Minibinder variants against an XRE family transcriptional regulator

The target was a transcriptional regulator of the XRE family, or possibly one domain of it. Its binding site was a mostly helical surface, with a hydrophobic patch bordered by charged and polar residues.

Target sequence: MELGERIKVIRVSLGETMEQFGQRFNTSKGTVNNWEKGRNAPNKANLKKIADLSDNPMEFIALYLTRV

Starting minibinder, 93 residues: SALKKSVNLDNPGPVLKKLKGMAKGFKKEVKAAKMKDKAVALYLIKLLIQHIDAAAAAAKAAKTKKEKEAVKKKTEDLVDLIGLLPEWIKADQ

A model of the two together, with the target as the first chain:
């Protein structure tokens, strides 16, 4: 599973739209869409926040480190 | 973070050596600890060491300003990730 797909799974598991999810990071739905599509990676601050929203933060960061 | 404030990112070689020592220390701590997801933590630490080693090689090879800035940015990212391990290890216990 790629990082963007995992971010989408986290968002959907929270029952949130891209706009609602983006509000957690003071960012737009467009930025969230780019994360989910794999066009951009979250910055380090947002990466930590997303990891902490997941069931397993260390597994999420491991996925981040394996992406190319 | 306190770790980020304590390191000189303009000289990444010594920083990366320190990070590797810290990662090895966390690996020993995780092996000794009663943790829910020990295997995941050990895998993450393995990946961090791989990234630290690659960054150290890149620091030795970097010649251009662009290459040195890329190593500095990668080193900063690794400092931040290593600095987060204690809270995640504790939370898993």
């Amino acid at each position: 599973m790629e990082l963007g797909e995992r971010i989408k799974v986290i968002r959907v598991s929270l029952g949130e739209t891209m706009e609602q999810f983006g509000q957690r990071f003071n960012t737009s739905k467009g930025t969230v869409n780019n994360w989910e599509k794999g066009r951009n990676a979250p910055n380090k601050a947002n990466l930590k926040k997303i990891a902490d929203l997941s069931d397993n933060p260390m597994e999420f960061i491991a996925l981040y480190l394996t992406r190319v | 973070s306190a770790l980020k404030k304590s390191v000189n990112l303009d000289n990444p070689g010594p920083v990366l050596k320190k990070l590797k020592g810290m990662a090895k220390g966390f690996k020993k701590e995780v092996k000794a600890a009663k943790m829910k997801d020990k295997a995941v933590a050990l895998y993450l630490i393995k990946l961090l060491i791989q990234h630290i080693d690659a960054a150290a090689a890149a620091a030795k090879a970097a010649k251009t300003k662009k290459e040195k800035e890329a190593v500095k940015k990668k080193t900063e990212d690794l400092v931040d990730l290593i600095g987060l391990l204690p809270e995640w290890i504790k939370a898993d216990q």

The binder met the site mainly through helices 3 and 4. All structures and binding effects described here were predicted computationally, and none was measured. Each round made one swap in the working design, the best variant up to that point.

Round 1. H51I replaced a helix 3 histidine that lay against target L65 and hydrogen-bonded to its backbone. The variant scored far below the starting design and could not be placed reliably on the target. A nonpolar, beta-branched side chain may be a poor fit beside that backbone.

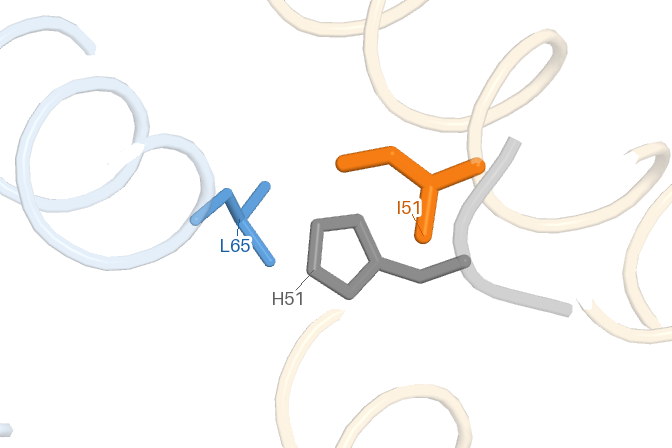
H51I beside target L65, with the old side chain in gray, the new one in orange and the target in blue. These views use one predicted model apiece and draw its polar contacts as dashes; the discussion ignores those that don't recur across predictions.

Round 2. V40S changed a helix 3 valine that touched target M58 and E59. It came out ahead in the prediction and became the working design. Serine formed a hydrogen bond to target N56, which valine cannot do, and this probably explained the gain.

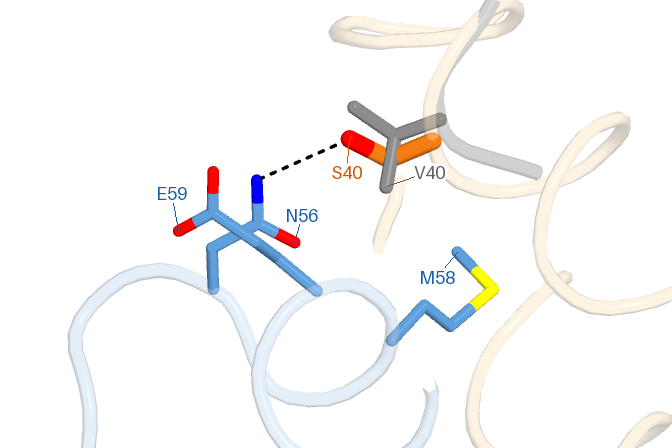
V40S with target N56, M58 and E59.

Round 3. D77Y put tyrosine in place of a helix 4 aspartate that only grazed target K44 and Y64. The prediction left it far behind the working design. No dependable bound arrangement emerged, perhaps because the ring was too large for the space.

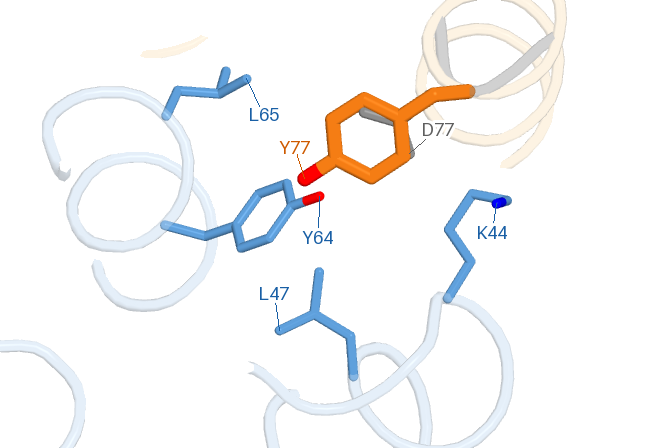
D77Y overlaid on the earlier design's pose, with target K44, L47, Y64 and L65.

Round 4. D77E lengthened the same aspartate near target K44 and Y64 while keeping its charge. This variant scored far below the working design, and its position on the target was uncertain. Negative charge alone was evidently not enough, and side-chain length may have been the problem.

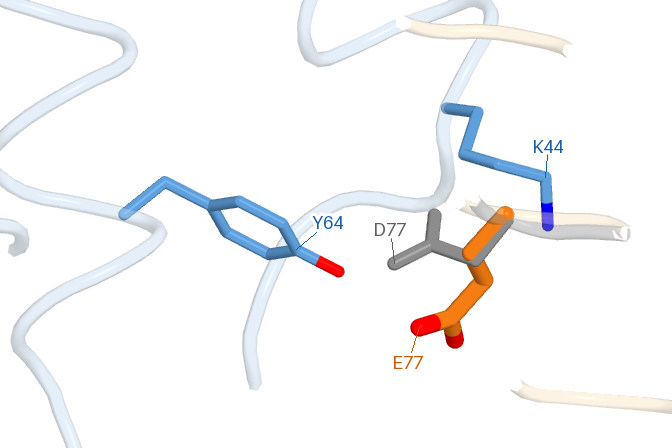
D77E overlaid on the earlier design's pose, with target K44 and Y64.

Round 5. D77A trimmed that aspartate, with its faint contacts to target K44 and Y64, back to a methyl group. It came out behind, though by less than tyrosine or glutamate. Alanine kept no consistent contact with the target, suggesting that a short polar group contributed something here.

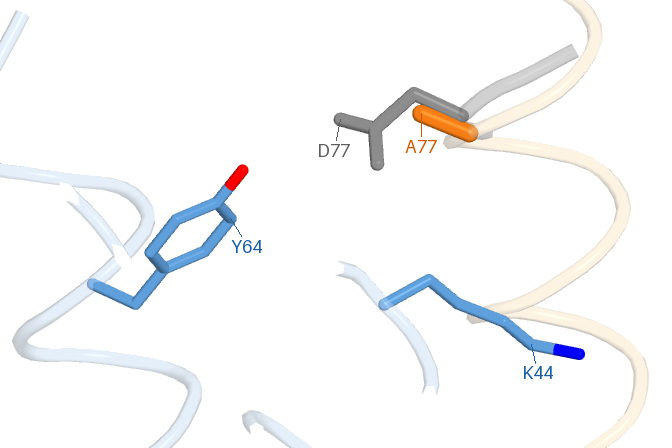
D77A with target K44 and Y64.

Round 6. G25S altered a helix 2 glycine that had no lasting contact with the target. The two versions scored about level, and glycine stayed. Serine likewise made no regular contact, as expected for a position away from the interface.

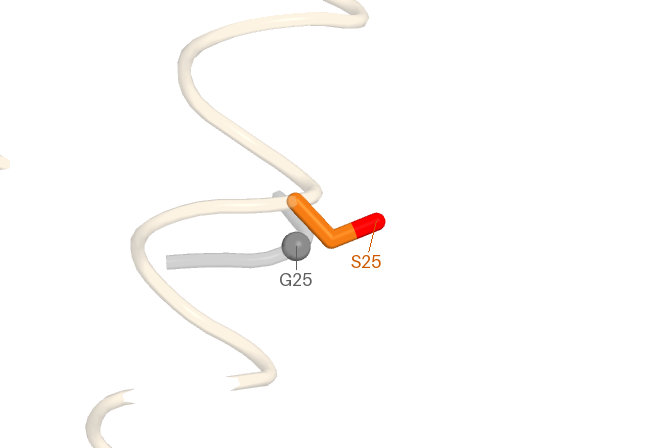
G25S, with no target residue near enough to draw.

Round 7. L81F enlarged a helix 4 leucine that rested on target L65. The prediction was essentially unchanged, so leucine remained. Phenylalanine reached target L47, I61, Y64 and L65, and the contacts did not explain why this wider coverage brought no gain.

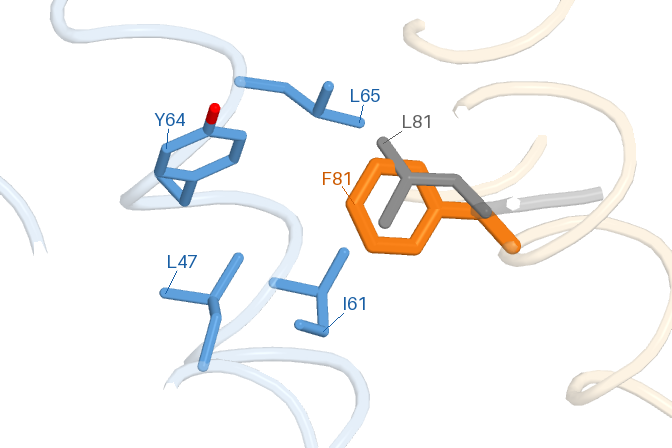
L81F among target L47, I61, Y64 and L65.

Round 8. D80F replaced a helix 4 aspartate that lay against target K44 and formed a salt bridge with it. The swap scored above the working design and was carried forward. Phenylalanine contacted target K44 and K48, while binder D92 lost touch with target M58. Covering the lysines' hydrocarbon stems was plausibly worth more than a salt bridge competing with water.

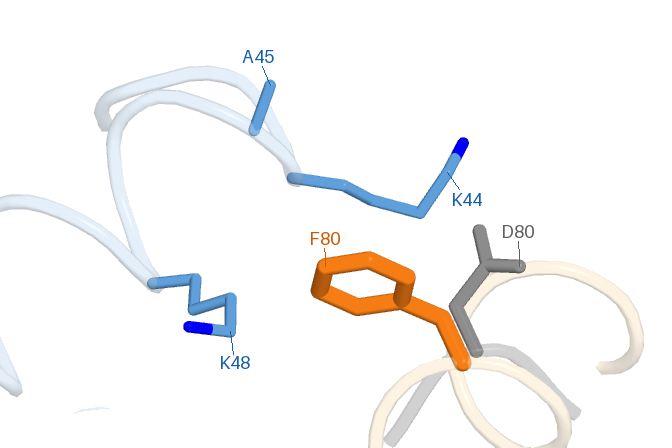
D80F with target K44, A45 and K48.

Round 9. H51D exchanged the histidine that touched target L65 and bonded to its backbone. It came out about even and was not kept. Aspartate only brushed L65, and a salt bridge from binder E76 to target K44 disappeared. The backbone bond thus seemed dispensable, and isoleucine's result may have reflected its shape or lack of polarity, although the working design had changed since round 1.

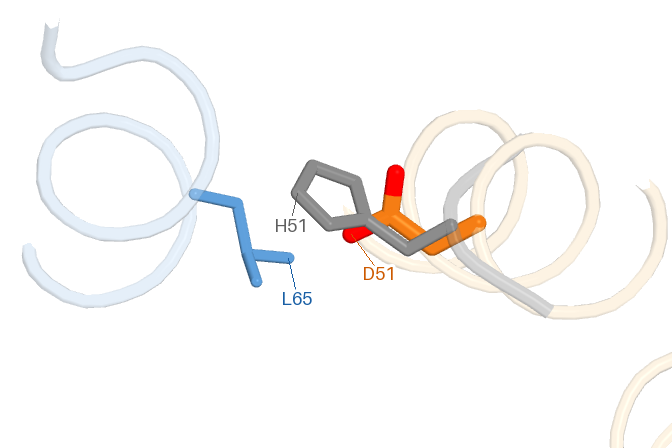
H51D beside target L65.

Round 10. Y43W enlarged a helix 3 aromatic residue that sat on target A62. Neither version came out clearly ahead, and tyrosine stayed. Tryptophan covered target A62 and T66, while binder S40 gained contact with target E59 and binder D92 with target M58. The smaller ring may already have supplied the useful packing.

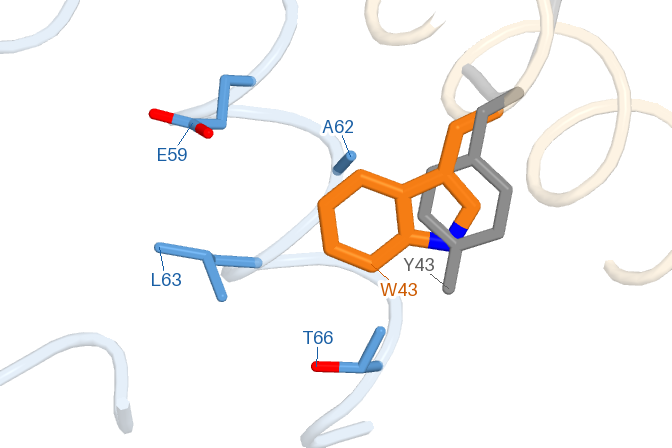
Y43W with target E59, A62, L63 and T66.

Round 11. D37H changed a binder loop aspartate that hydrogen-bonded to target N56. Histidine came out ahead in the prediction and joined the working design. It leaned on N56 without the hydrogen bond. Binder S40 and D92 picked up target E59 and M58 respectively, and binder E76 lost its salt bridge to target K44. Removing a negative charge near target D55 may have relieved repulsion.

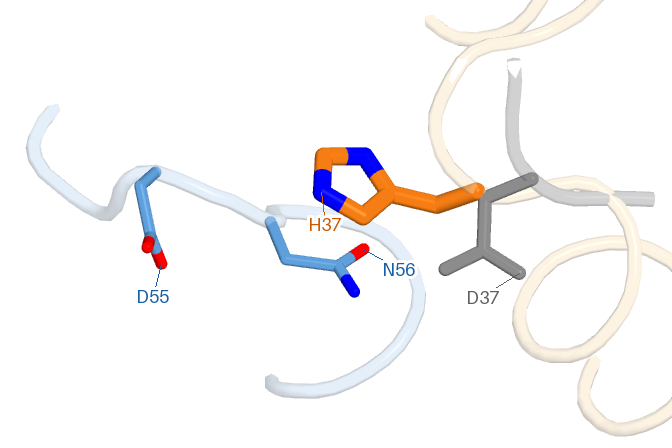
D37H with target D55 and N56.

Round 12. H37N swapped that histidine, resting on target N56, for asparagine. The variant scored on a par with the working design, which kept histidine. Asparagine both touched and hydrogen-bonded to N56, and the bridge from binder E76 to target K44 returned. The tie suggested that losing aspartate's charge mattered more than gaining a ring.

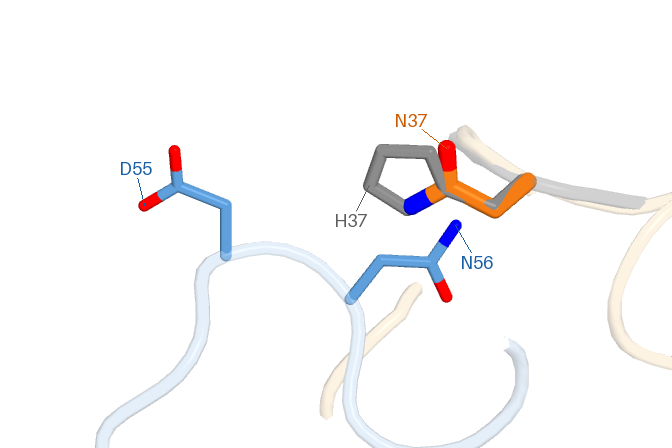
H37N with target D55 and N56.

Round 13. L44M replaced a helix 3 leucine nestled against target M58 and I61. The prediction barely moved, and leucine was retained. Methionine held the same partners, while binder W88 added contact with target A51. Either similarly sized hydrophobic residue apparently suited this patch.

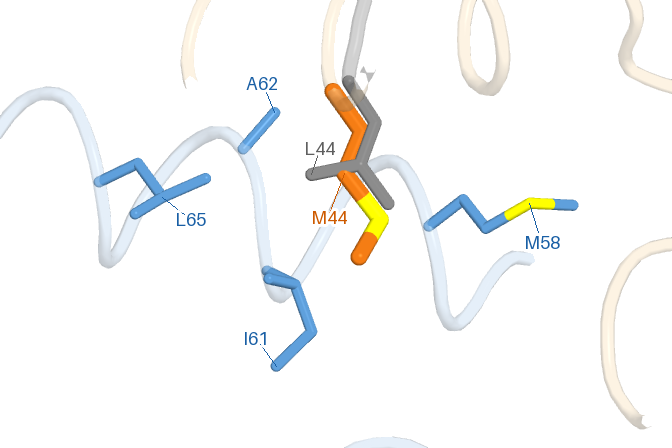
L44M among target M58, I61, A62 and L65.

Round 14. D77N neutralized the helix 4 aspartate, which by now lay against target K44 in a salt bridge. It scored about the same as the working design and was not adopted. Asparagine only skimmed target K44 and Y64, and binder L81 gained contact with target L65. Together with rounds 3 to 5, this pointed to short length and polarity rather than charge.

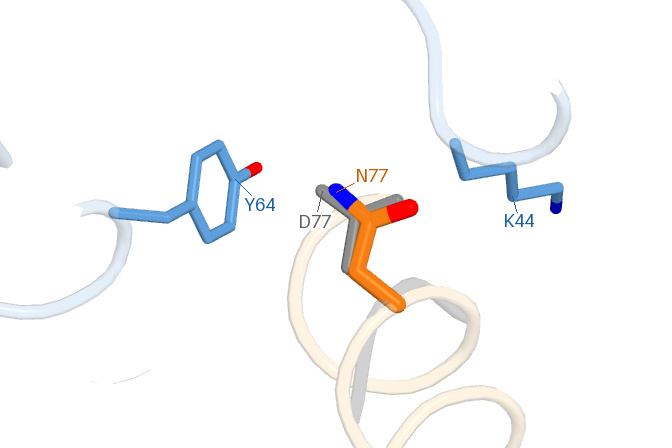
D77N with target K44 and Y64.

Round 15. W88I replaced a helix 4 tryptophan that covered target P57, M58 and I61 and hydrogen-bonded to target D52. Isoleucine came out behind and was dropped. It kept only P57 and M58, and among several shifts elsewhere, binder H51 lost its bond to the target L65 backbone. The smaller side chain probably filled the space less well.

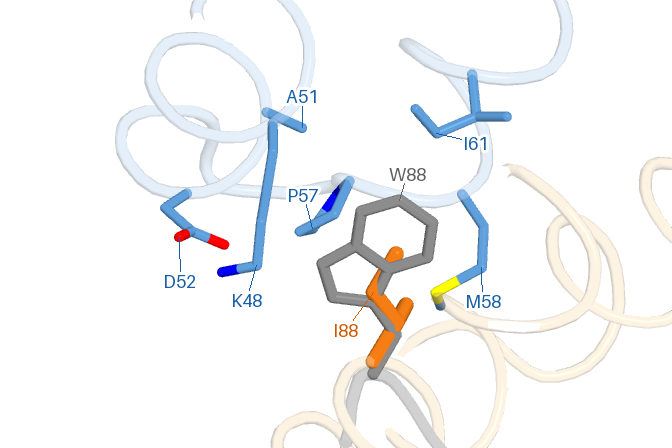
W88I with target K48, A51, D52, P57, M58 and I61.

Round 16. W88F put a smaller ring in place of the same tryptophan, which bonded to target D52 and lay over P57, M58 and I61. The variant scored level with the working design, so tryptophan stayed. Phenylalanine touched target A51, P57 and M58, while binder L81 shifted from target I61 to Y64 and L65. Both replacements lacked the D52 bond, so aromatic bulk was the likelier requirement.

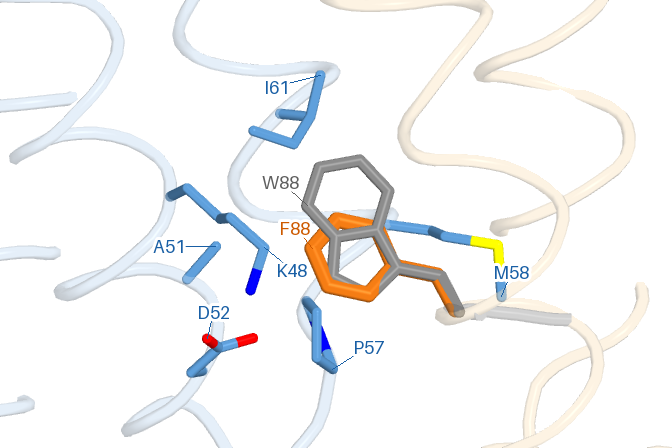
W88F with target K48, A51, D52, P57, M58 and I61.

The best design overall carried V40S, D80F and D37H. It scored far above the start and had a confidently predicted interface.

Final sequence: SALKKSVNLDNPGPVLKKLKGMAKGFKKEVKAAKMKHKASALYLIKLLIQHIDAAAAAAKAAKTKKEKEAVKKKTEDLVFLIGLLPEWIKADQ

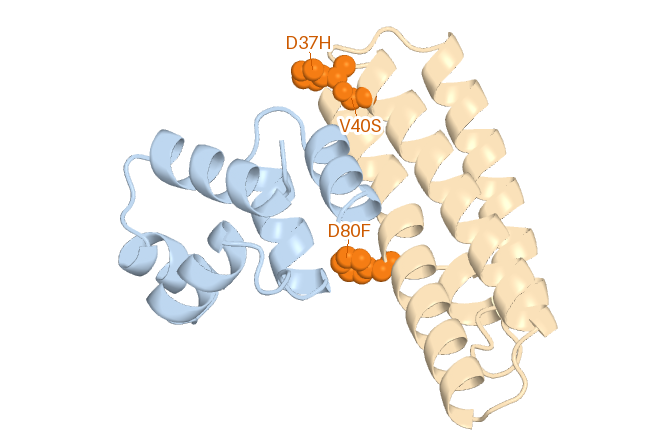
The final complex, with the target in pale blue, the binder in pale orange and the side chains changed by D37H, V40S and D80F as orange spheres.

The predictions favored a hydrophobic binder face, with A41, Y43, L44, L47, L48, L81 and W88 covering target P57, M58, I61, A62, L65 and T66. Binder position 88 did best with an aromatic ring, whereas larger residues at 43 and 81, or methionine at 44, added nothing evident. Near target N56, the favored binder residues were serine at 40 and histidine or asparagine at 37. Beside target K44, they were phenylalanine at 80 and a short polar aspartate or asparagine at 77, with binder L84 and E87 meeting target K48. Binder position 51 accepted polar histidine or aspartate. For predicted binding, the choices to avoid were isoleucine at 51 or 88, alanine at 77 and, more strongly at that position, the longer glutamate or tyrosine.